# A minibinder on a Micrococcales D-alanyl-D-alanine carboxypeptidase

The surface covered by the binder ran along one target helix, spreading onto short strands on one side and a cluster of loops on the other, with aromatic side chains set among charged ones. The target was a D-alanyl-D-alanine carboxypeptidase family protein from Micrococcales, and the binder was a helical miniprotein of 67 residues.

Target sequence: MVVNKALPLVPGDYAPTDLVVVGGYEVRAALADPLSRMLAAAAAEGVGLELRSGFRSAAYQEQVHADWTGRLGEPRADEVSARPGHSEHQTGLAVDVGSSSAPACDFEACFEQTAEGRWVAARAGEFGFLVRYTAANQAVTGYAPEGWHLRYVGTDLVAEMRARGVTTLEELFGLPGGPDYR

Starting binder: MSLSERIRSEREAYEFMYERFGSYAESEEEFERFFDELRRFLEYRQPGRGFEFTEEDFEKFLRLMSI

Modelled complex:
């Protein structure tokens, strides 16, 4: 399942039917155990990796985007907010993580320099998660870096991506990248 | 309720969020889960301040919900 600015979910109001709760956040059942194991592994190493977001419905994404449009106008809103149907959080396969040691860096560029941000960049793949949006892959994914946004794909797919030397799902599947909605 | 006035209580936060997002929820439980996201955001960003927030704080929360 690949979601970007060019590839919306179909139907546009798609919602998973197998959501479960991990740490107070809804995620699809498939990632519940890998996510719990990743958080536990970080904690065992003294790294305070915490959940900050999980599943987000198309309806709430619509309202968030509409609120930004009212504040900034649509061109600027599209720079800071996904349109409904275009967020990986709507798949239930994406989570945002945060830093217990430096919570002021949550959702900020400095997250990547925290112990938590460095750990997750190095180790998330062991649990089947991608750091989805990086500076190096922005031209393909169409989003600015988010060191906290993790997409679950499973360890087999992570291994395949590493074997092929690709860092994006778009490259792995030969799909269009999405720099803009148009 | 206007964010030009600082929100200072859970009830005010709930009413503010319900006015903006309540009609998009398919159930009371769905809205309660969304309100819980705001609760958790405020807890980790400003520990010990409860539901006290400004328009600037709310914009940070919206960024969390944006991509």
């Amino acid at each position: 399942m690949v979601v970007n600015k060019a590839l919306p979910l179909v139907p546009g109001d798609y919602a998973p039917t197998d959501l479960v709760v991990v740490g107070g956040y809804e995620v699809r059942a498939a990632l519940a155990d890998p996510l719990s194991r990743m958080l536990a592994a970080a904690a065992a190493e003294g790294v305070g990796l915490e959940l900050r977001s999980g599943f987000r419905s198309a309806a709430y994404q619509e309202q968030v985007h509409a609120d930004w449009t009212g504040r900034l106008g649509e061109p600027r809103a599209d720079e800071v907010s996904a349109r409904p149907g275009h967020s990986e959080h709507q798949t239930g396969l994406a989570v945002d993580v945060g830093s217990s040691s430096a919570p002021a860096c949550d959702f900020e560029a400095c997250f990547e320099q925290t112990a938590e941000g460095r750990w997750v960049a190095a180790r998330a793949g062991e649990f089947g998660f991608l750091v989805r949006y990086t500076a190096a892959n922005q031209a393909v994914t169409g989003y600015a870096p988010e060191g906290w946004h993790l997409r679950y794909v499973g360890t087999d797919l992570v291994a395949e991506m590493r074997a092929r030397g690709v860092t994006t799902l778009e490259e792995l599947f030969g799909l269009p990248g999405g720099p803009d909605y148009r | 309720m206007s964010l030009s006035e600082r929100i200072r209580s859970e009830r005010e936060a709930y009413e503010f969020m319900y006015e903006r997002f309540g009609s998009y929820a398919e159930s009371e439980e769905e809205f309660e889960r969304f309100f819980d996201e705001l609760r958790r955001f405020l807890e980790y960003r400003q520990p010990g301040r409860g539901f006290e927030f400004t328009e600037e704080d709310f914009e940070k929360f919206l960024r969390l919900m944006s991509i």

Every structure and outcome here was computed, and none has been verified at the bench.

At the start, binder helices 2 and 3 lay against the target's Gln63 and Tyr60, helix 4 met its Trp68, Arg71 and Phe107, and the tail hydrogen-bonded to the loop around its Ser81. Each mutant was made from the incumbent, the best design so far, and compared with it.

## Around the target's Tyr60 and Phe107

The first mutation, glutamate 30 to aspartate in helix 3, was predicted to boost binding greatly. The glutamate had simply rested against the target's Tyr60, whereas aspartate added hydrogen bonds to it through both side chain and backbone. Binder Tyr24, Ala25 and Phe31 also closed around that ring, although Tyr44 and Arg45 let go of the target's Asp106. A side chain shorter by one methylene probably allowed a snugger fit. This mutant became the incumbent.

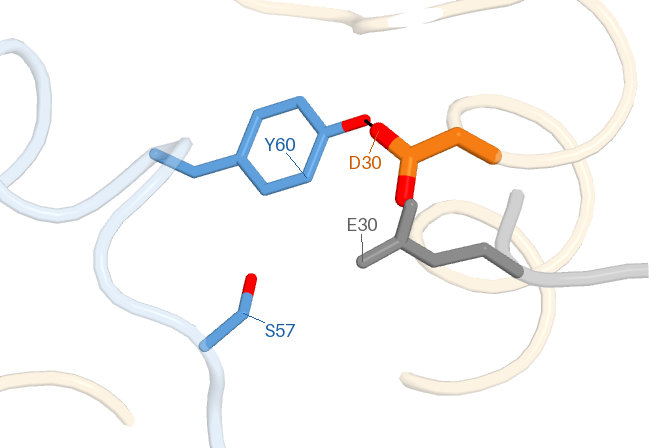
Glutamate 30 to aspartate, with the old side chain in gray, the new one in orange and the target's Ser57 and Tyr60 in blue. These views use one predicted model apiece and draw its polar contacts as dashes; some don't hold up in repeat predictions, and the text doesn't count them.

With leucine 64 to glutamine in helix 4, predicted affinity was much lower. Both residues lay against the target's Phe107, and the glutamine's backbone bonded to its Arg56. Farther away, however, the target's Tyr60 lost its hydrogen bond with the Asp30 side chain and its contact with binder Ala25 and Phe31. The cost may have come from a shift in how the whole binder sat. Leucine stayed.

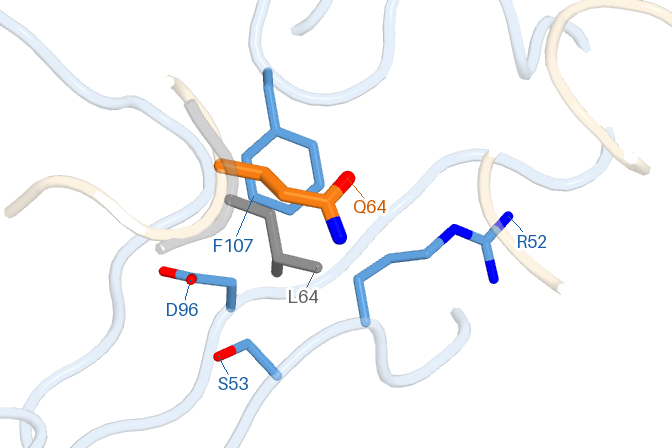
Leucine 64 to glutamine, near the target's Arg52, Ser53, Asp96 and Phe107.

The next mutant combined phenylalanine 21 to tyrosine, aspartate 30 to isoleucine, leucine 64 to valine and isoleucine 67 to methionine, and was predicted to be very harmful. It could not be placed reliably on the target, so only the old contacts offered clues. Isoleucine could not replace the aspartate's side-chain hydrogen bond to the target's Tyr60, and the other mutations altered residues touching its Val64, Phe107 and Tyr143. No single mutation could be blamed.

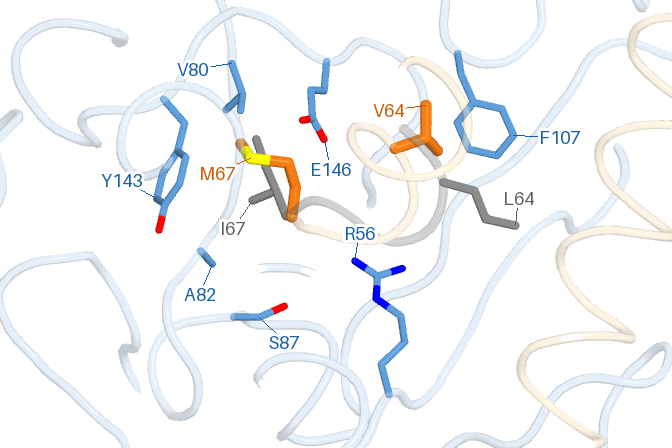
Isoleucine 67 to methionine and leucine 64 to valine, with target residues including Val80, Phe107, Tyr143 and Glu146.

Pairing glutamate 37 to glutamine with leucine 64 to glutamine lowered predicted affinity. Position 37, in helix 3, gave up a marginal contact with the target's Phe55. Gln64 sat as it had alone, and binder Ala25 and Phe31 again left the target's Tyr60. A salt bridge gained between binder Arg33 and target Glu26 apparently did not compensate, and the pair was dropped.

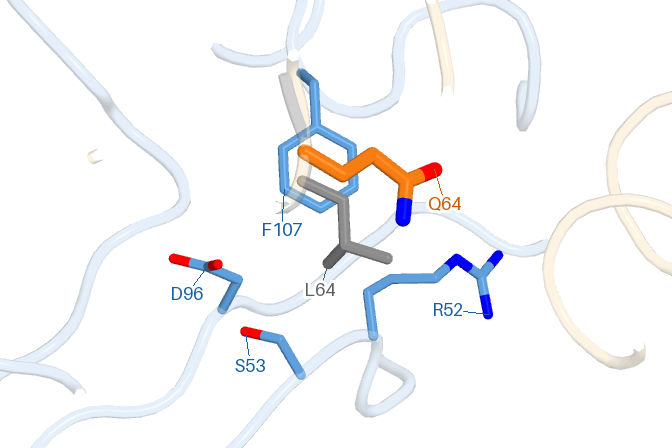
Leucine 64 to glutamine in the double mutant, beside the target's Arg52, Ser53, Asp96 and Phe107.

## The face formed by binder helices 2 and 3

Changing tyrosine 24 to lysine was predicted to diminish binding sharply. This helix 2 tyrosine had covered the target's Ala59, Tyr60, Glu62 and Gln63, hydrogen-bonding to the last. The mutant had no dependable binding mode, which suggested that a flexible lysine could not stand in for the broad ring in this background.

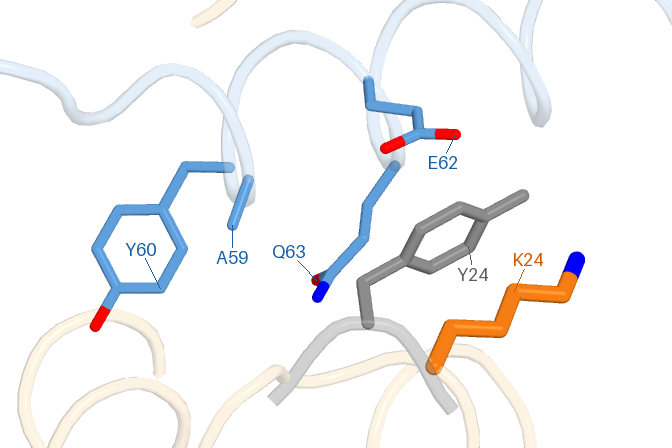
Tyrosine 24 to lysine, against the target's Ala59, Tyr60, Glu62 and Gln63.

Tyrosine 24 to lysine then came with phenylalanine 34 to leucine, tyrosine 44 to arginine and leucine 64 to glutamine, and predicted affinity was higher. Lys24 now stretched along the target's Ala59, Tyr60 and Gln63 and formed a salt bridge with its Glu62. Leu34 kept the phenylalanine's contact with target Tyr60. Arg44 stayed against the target's Arg52, despite their like charges, and paired with its Asp106, while Gln64 again met its Arg56 and Phe107. Elsewhere, binder Arg33 gained a bridge to target Glu26.

All four mutations passed into the new incumbent, although two had been very harmful alone. Leu34 or Arg44 may have changed the fit enough to accommodate them, but no mutant separated the contributions.

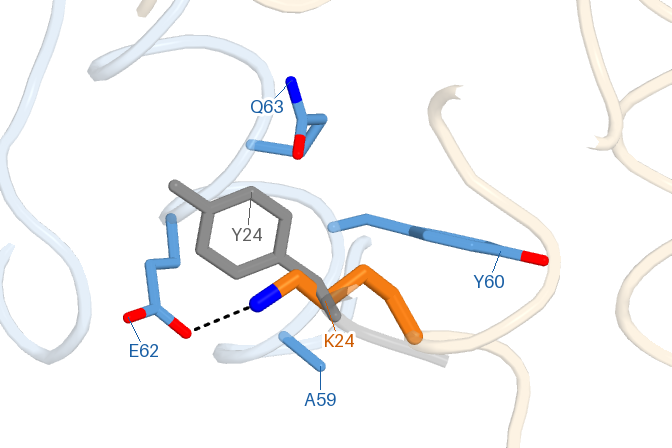
Tyrosine 24 to lysine in the quadruple mutant, with the target's Ala59, Tyr60, Glu62 and Gln63.

Arginine 20 to serine together with phenylalanine 31 to alanine was predicted to be very harmful. Arg20 had only grazed the target's Gln63 and Asp67, and Phe31 its Tyr60, so the contacts hardly explained why no convincing complex emerged. Removing a large ring may have weakened the binder's own packing.

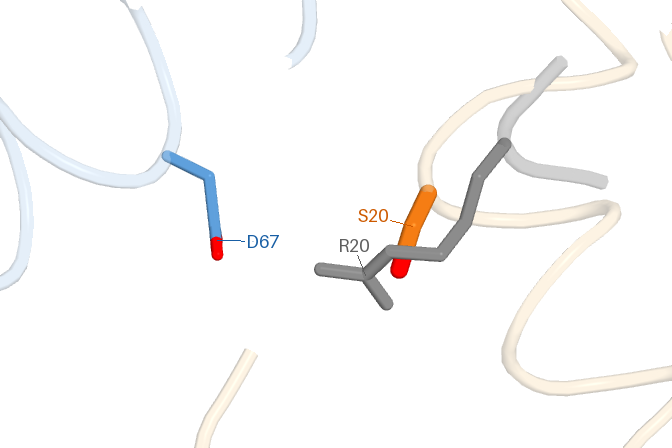
Arginine 20 to serine, near the target's Asp67.

A mutant carrying aspartate 30 to glutamate, arginine 33 to aspartate, leucine 34 to phenylalanine and arginine 44 to proline had far lower predicted affinity. Its position on the target was uncertain, and there were several plausible causes. It changed two neighbours of the target's Tyr60, put an acid where Arg33 had paired with target Glu26, and replaced the partner of target Asp106 with proline, which tends to break helices.

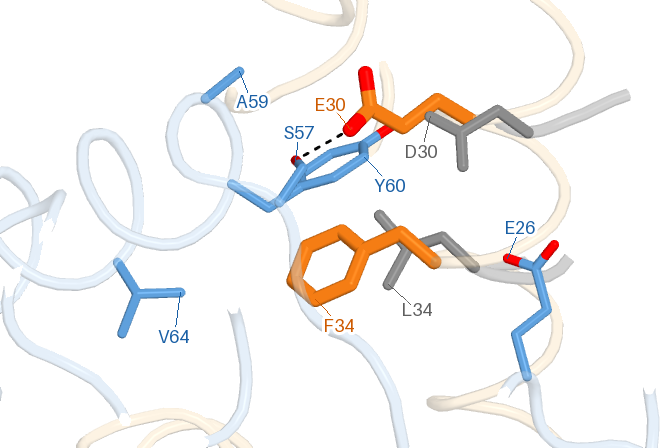
Aspartate 30 to glutamate and leucine 34 to phenylalanine, with target residues including Glu26, Tyr60 and Val64.

## Binder helix 4 and the neighbouring helices

Combining arginine 20 to tyrosine with glutamine 64 to tyrosine was predicted to diminish binding greatly. Arg20 had been peripheral, while Gln64 had lain against the target's Phe107 with its backbone bonded to target Arg56. A tyrosine might have been too bulky there, but without a trustworthy complex or separate mutants this remained a guess.

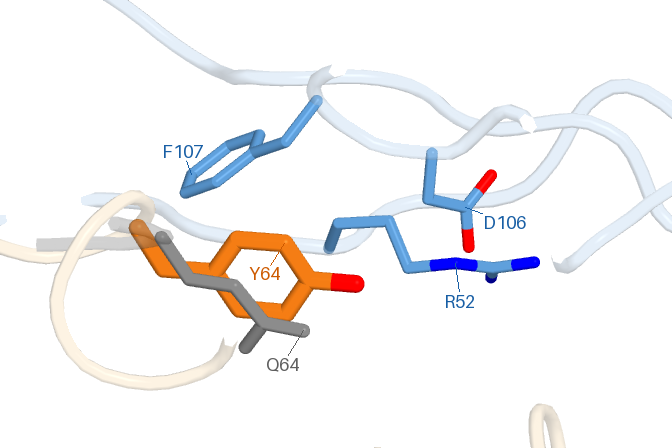
Glutamine 64 to tyrosine, beside the target's Arg52, Asp106 and Phe107.

Next came phenylalanine 21 to glutamine, leucine 34 to serine, glutamate 55 to aspartate and arginine 63 to asparagine, and predicted affinity fell steeply. No reliable placement was found. Polar residues had replaced hydrophobic cover on the target's Tyr60, and the shorter side chains at 55 and 63 might have fallen short of its Arg71 and Trp68. Any of these could have contributed.

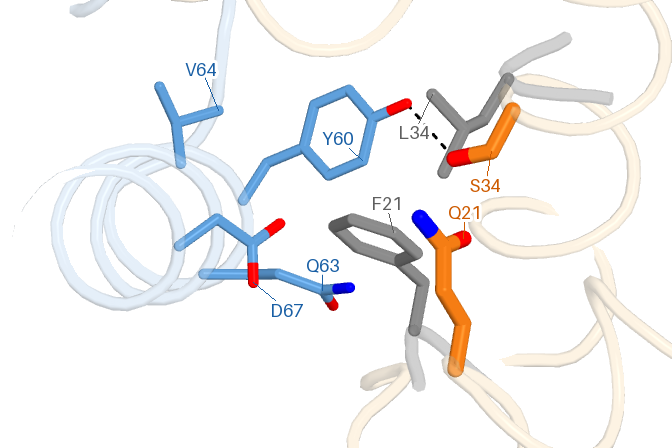
Phenylalanine 21 to glutamine and leucine 34 to serine, around the target's Tyr60, Gln63, Val64 and Asp67.

Phenylalanine 58 to tyrosine with arginine 63 to lysine, both in helix 4, was predicted to be helpful. Phe58 had only brushed the target's Asp67 and Arg71, but tyrosine, with its added hydroxyl, hydrogen-bonded to the first and leaned on the second. Arg63 had rested on the target's Trp68. Lysine instead lay against target Phe107, bonded to its backbone and formed a salt bridge with the adjacent Glu108. Both residues had found complementary polar partners, so either could have driven the gain, and both entered the incumbent.

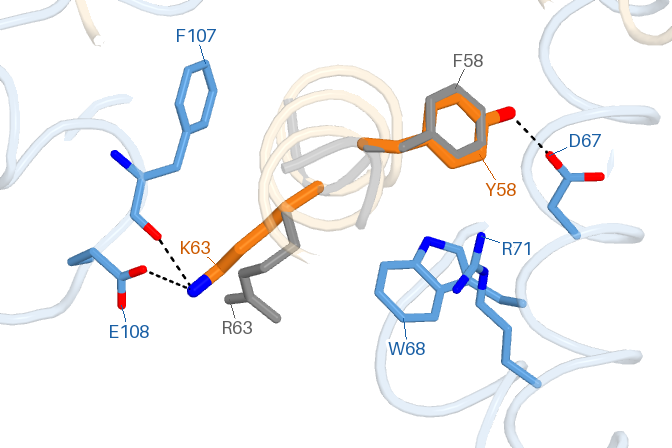
Arginine 63 to lysine and phenylalanine 58 to tyrosine, with the target's Asp67, Trp68, Arg71, Phe107 and Glu108.

## Beside the target's Tyr25 and Glu62

On its own, glutamate 37 to glutamine was predicted to be harmless but brought no gain. Either side chain rested on the target's Tyr25, suggesting that this contact did not need a charge. Binder Lys63 lost its packing against target Phe107 at no evident cost. The incumbent kept its glutamate.

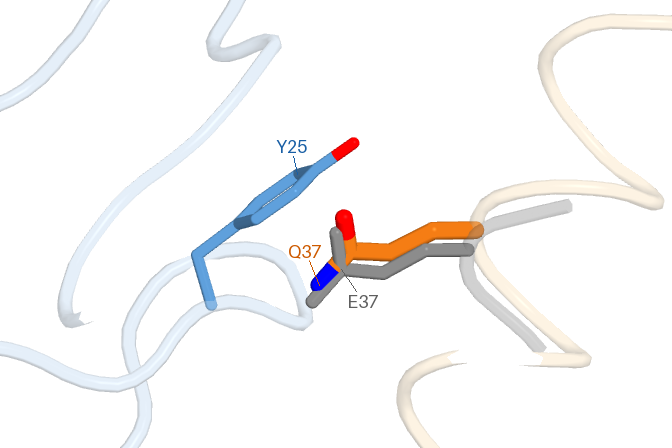
Glutamate 37 to glutamine, next to the target's Tyr25.

Serine 9 to threonine plus glutamate 37 to glutamine left predicted affinity essentially unchanged. Position 9 lay in a binder loop with no lasting target contact before or after, and Gln37 again met the target's Tyr25. Binder Lys63 and Ile67 eased away from the target's Phe107 and Tyr133, respectively. Neither mutation was kept.

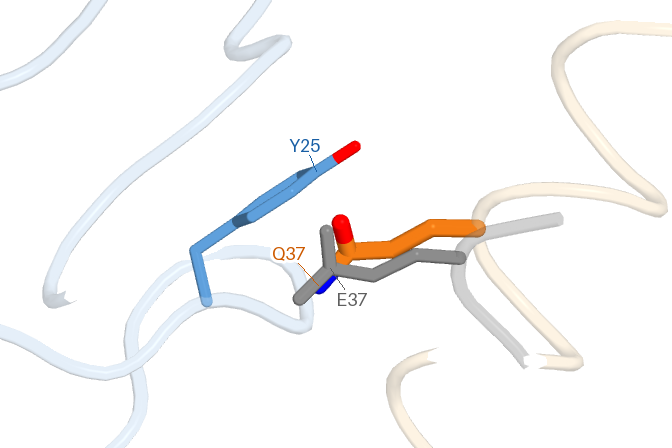
Glutamate 37 to glutamine in the double mutant, with the target's Tyr25.

Lysine 24 to glutamate with phenylalanine 31 to alanine was predicted to diminish binding severely. Position 24 lost its hold on the target, including the bridge to Glu62, which a glutamate would be expected to repel. Binder Phe21 and Ala25 also came off the target's Tyr60. Charge reversal was a tempting explanation, but Ala31 had appeared in another very harmful pair and could have shared the blame.

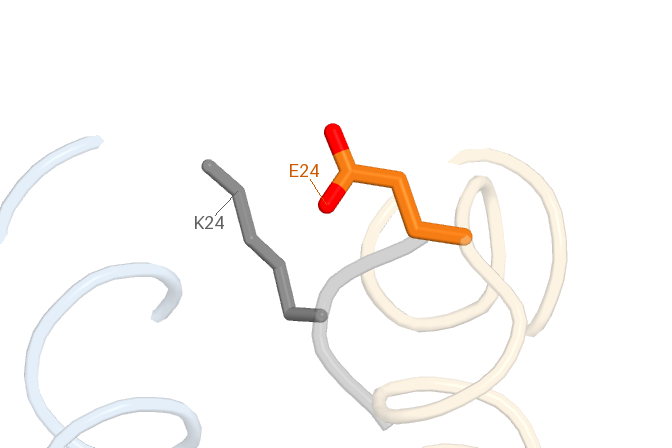
Lysine 24 to glutamate, with the old binder laid onto the new pose and no target residue close enough to draw.

## The binder's C-terminal end

With methionine 1 to phenylalanine, phenylalanine 31 to serine, tyrosine 58 to phenylalanine and serine 66 to tyrosine, predicted affinity was far lower. The mutant could not be seated with any certainty. Met1 had made no steady contact, but the other mutations removed the Phe31 ring, the hydroxyl facing target Asp67 and a closely surrounded serine. Ser66 had hydrogen-bonded to the target's Trp68 and, through its backbone, to target Gln61, Ser81 and Ala82. That niche probably had little room for tyrosine.

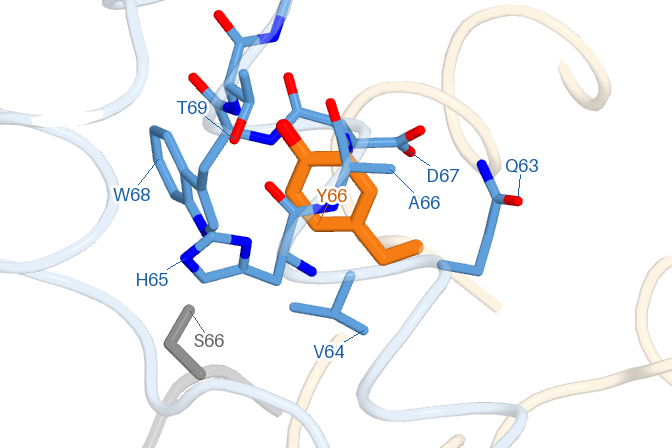
Serine 66 to tyrosine, with the mutant laid onto the earlier design's pose beside target residues Gln63 to Gly70.

The single mutation serine 66 to proline was predicted to be highly harmful. Proline kept the backbone bond to the target's Gln61 and touched its Arg56 and His89, but lost the bonds to its Trp68, Ser81 and Ala82. This fitted a residue with neither a hydroxyl nor a backbone NH to donate. Binder Lys63 and Gln64 also lost hydrogen bonds, and a new bridge from Glu37 to target Arg56 did not rescue the mutant.

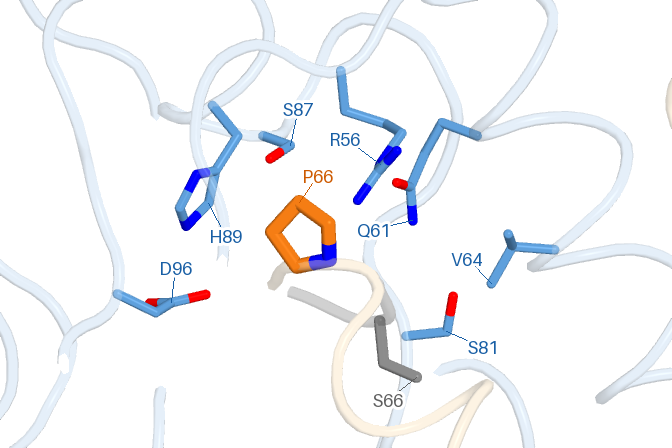
Serine 66 to proline, among target residues including Arg56, Gln61, Ser81 and His89.

Lysine 63 to arginine with methionine 65 to histidine gave much lower predicted affinity. Arginine abandoned the target's Phe107 and Glu108 for a faint contact with its Trp68. Histidine held on to the target's Arg56 but lost methionine's contact with target Val64 and the backbone bond to target Gln61. Binder Asp30 also lost its side-chain bond to target Tyr60. Either mutation could have been responsible, and neither was kept.

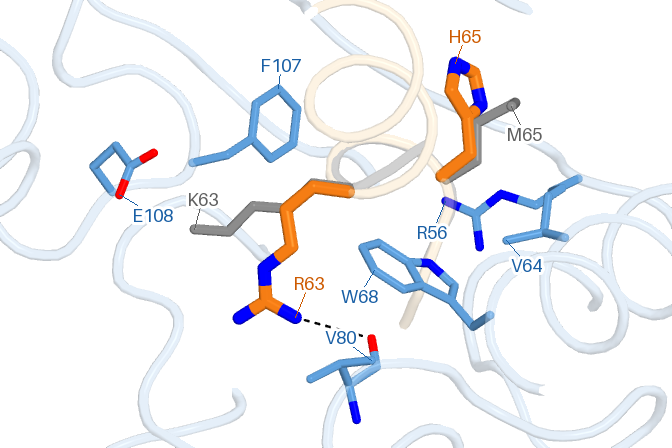
Methionine 65 to histidine and lysine 63 to arginine, with target residues including Arg56, Val64, Trp68, Phe107 and Glu108.

## The whole interface

The best design overall was the incumbent carrying Lys24, Asp30, Leu34, Arg44, Tyr58, Lys63 and Gln64. Its predicted affinity was far higher than that of the starting binder, and its interface was modelled with confidence.

Final binder: MSLSERIRSEREAYEFMYERFGSKAESEEDFERLFDELRRFLERRQPGRGFEFTEEDYEKFLKQMSI

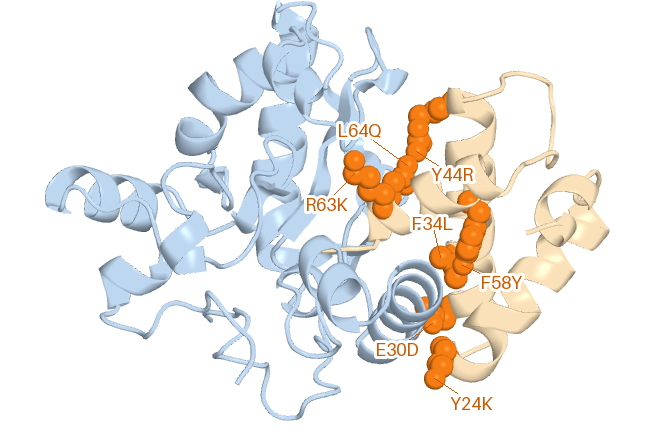
The final complex, with the target in pale blue, the binder in pale orange and side chains that differ from the start as orange spheres.

The predictions favored a binder that enclosed the target's Tyr60, using a short hydrogen-bonding aspartate at 30, the clearest individual gain, and hydrophobic residues at 21 and 34. Around that centre they favored complementary charges, with binder Lys24, Arg33 and Lys63 facing the target's Glu62, Glu26 and Glu108, and binder Glu55 and Glu59 facing its Arg71. Tyr58 supplied a donor for target Asp67. At the C-terminal end, the preferred arrangement had Met65 against the target's Val64, Ile67 against its Val80 and Tyr143, and a small, hydrogen-bonding serine between them.

The predictions argued against proline at 66 and, less certainly because the mutations came in combinations, against a small residue at 31, an acid at 24 or 33, and a bulky ring at 64 or 66. Positions 9 and 37 tolerated conservative changes. Lys24 and Gln64 were favored only in the company of Leu34 and Arg44, so the four are best carried together.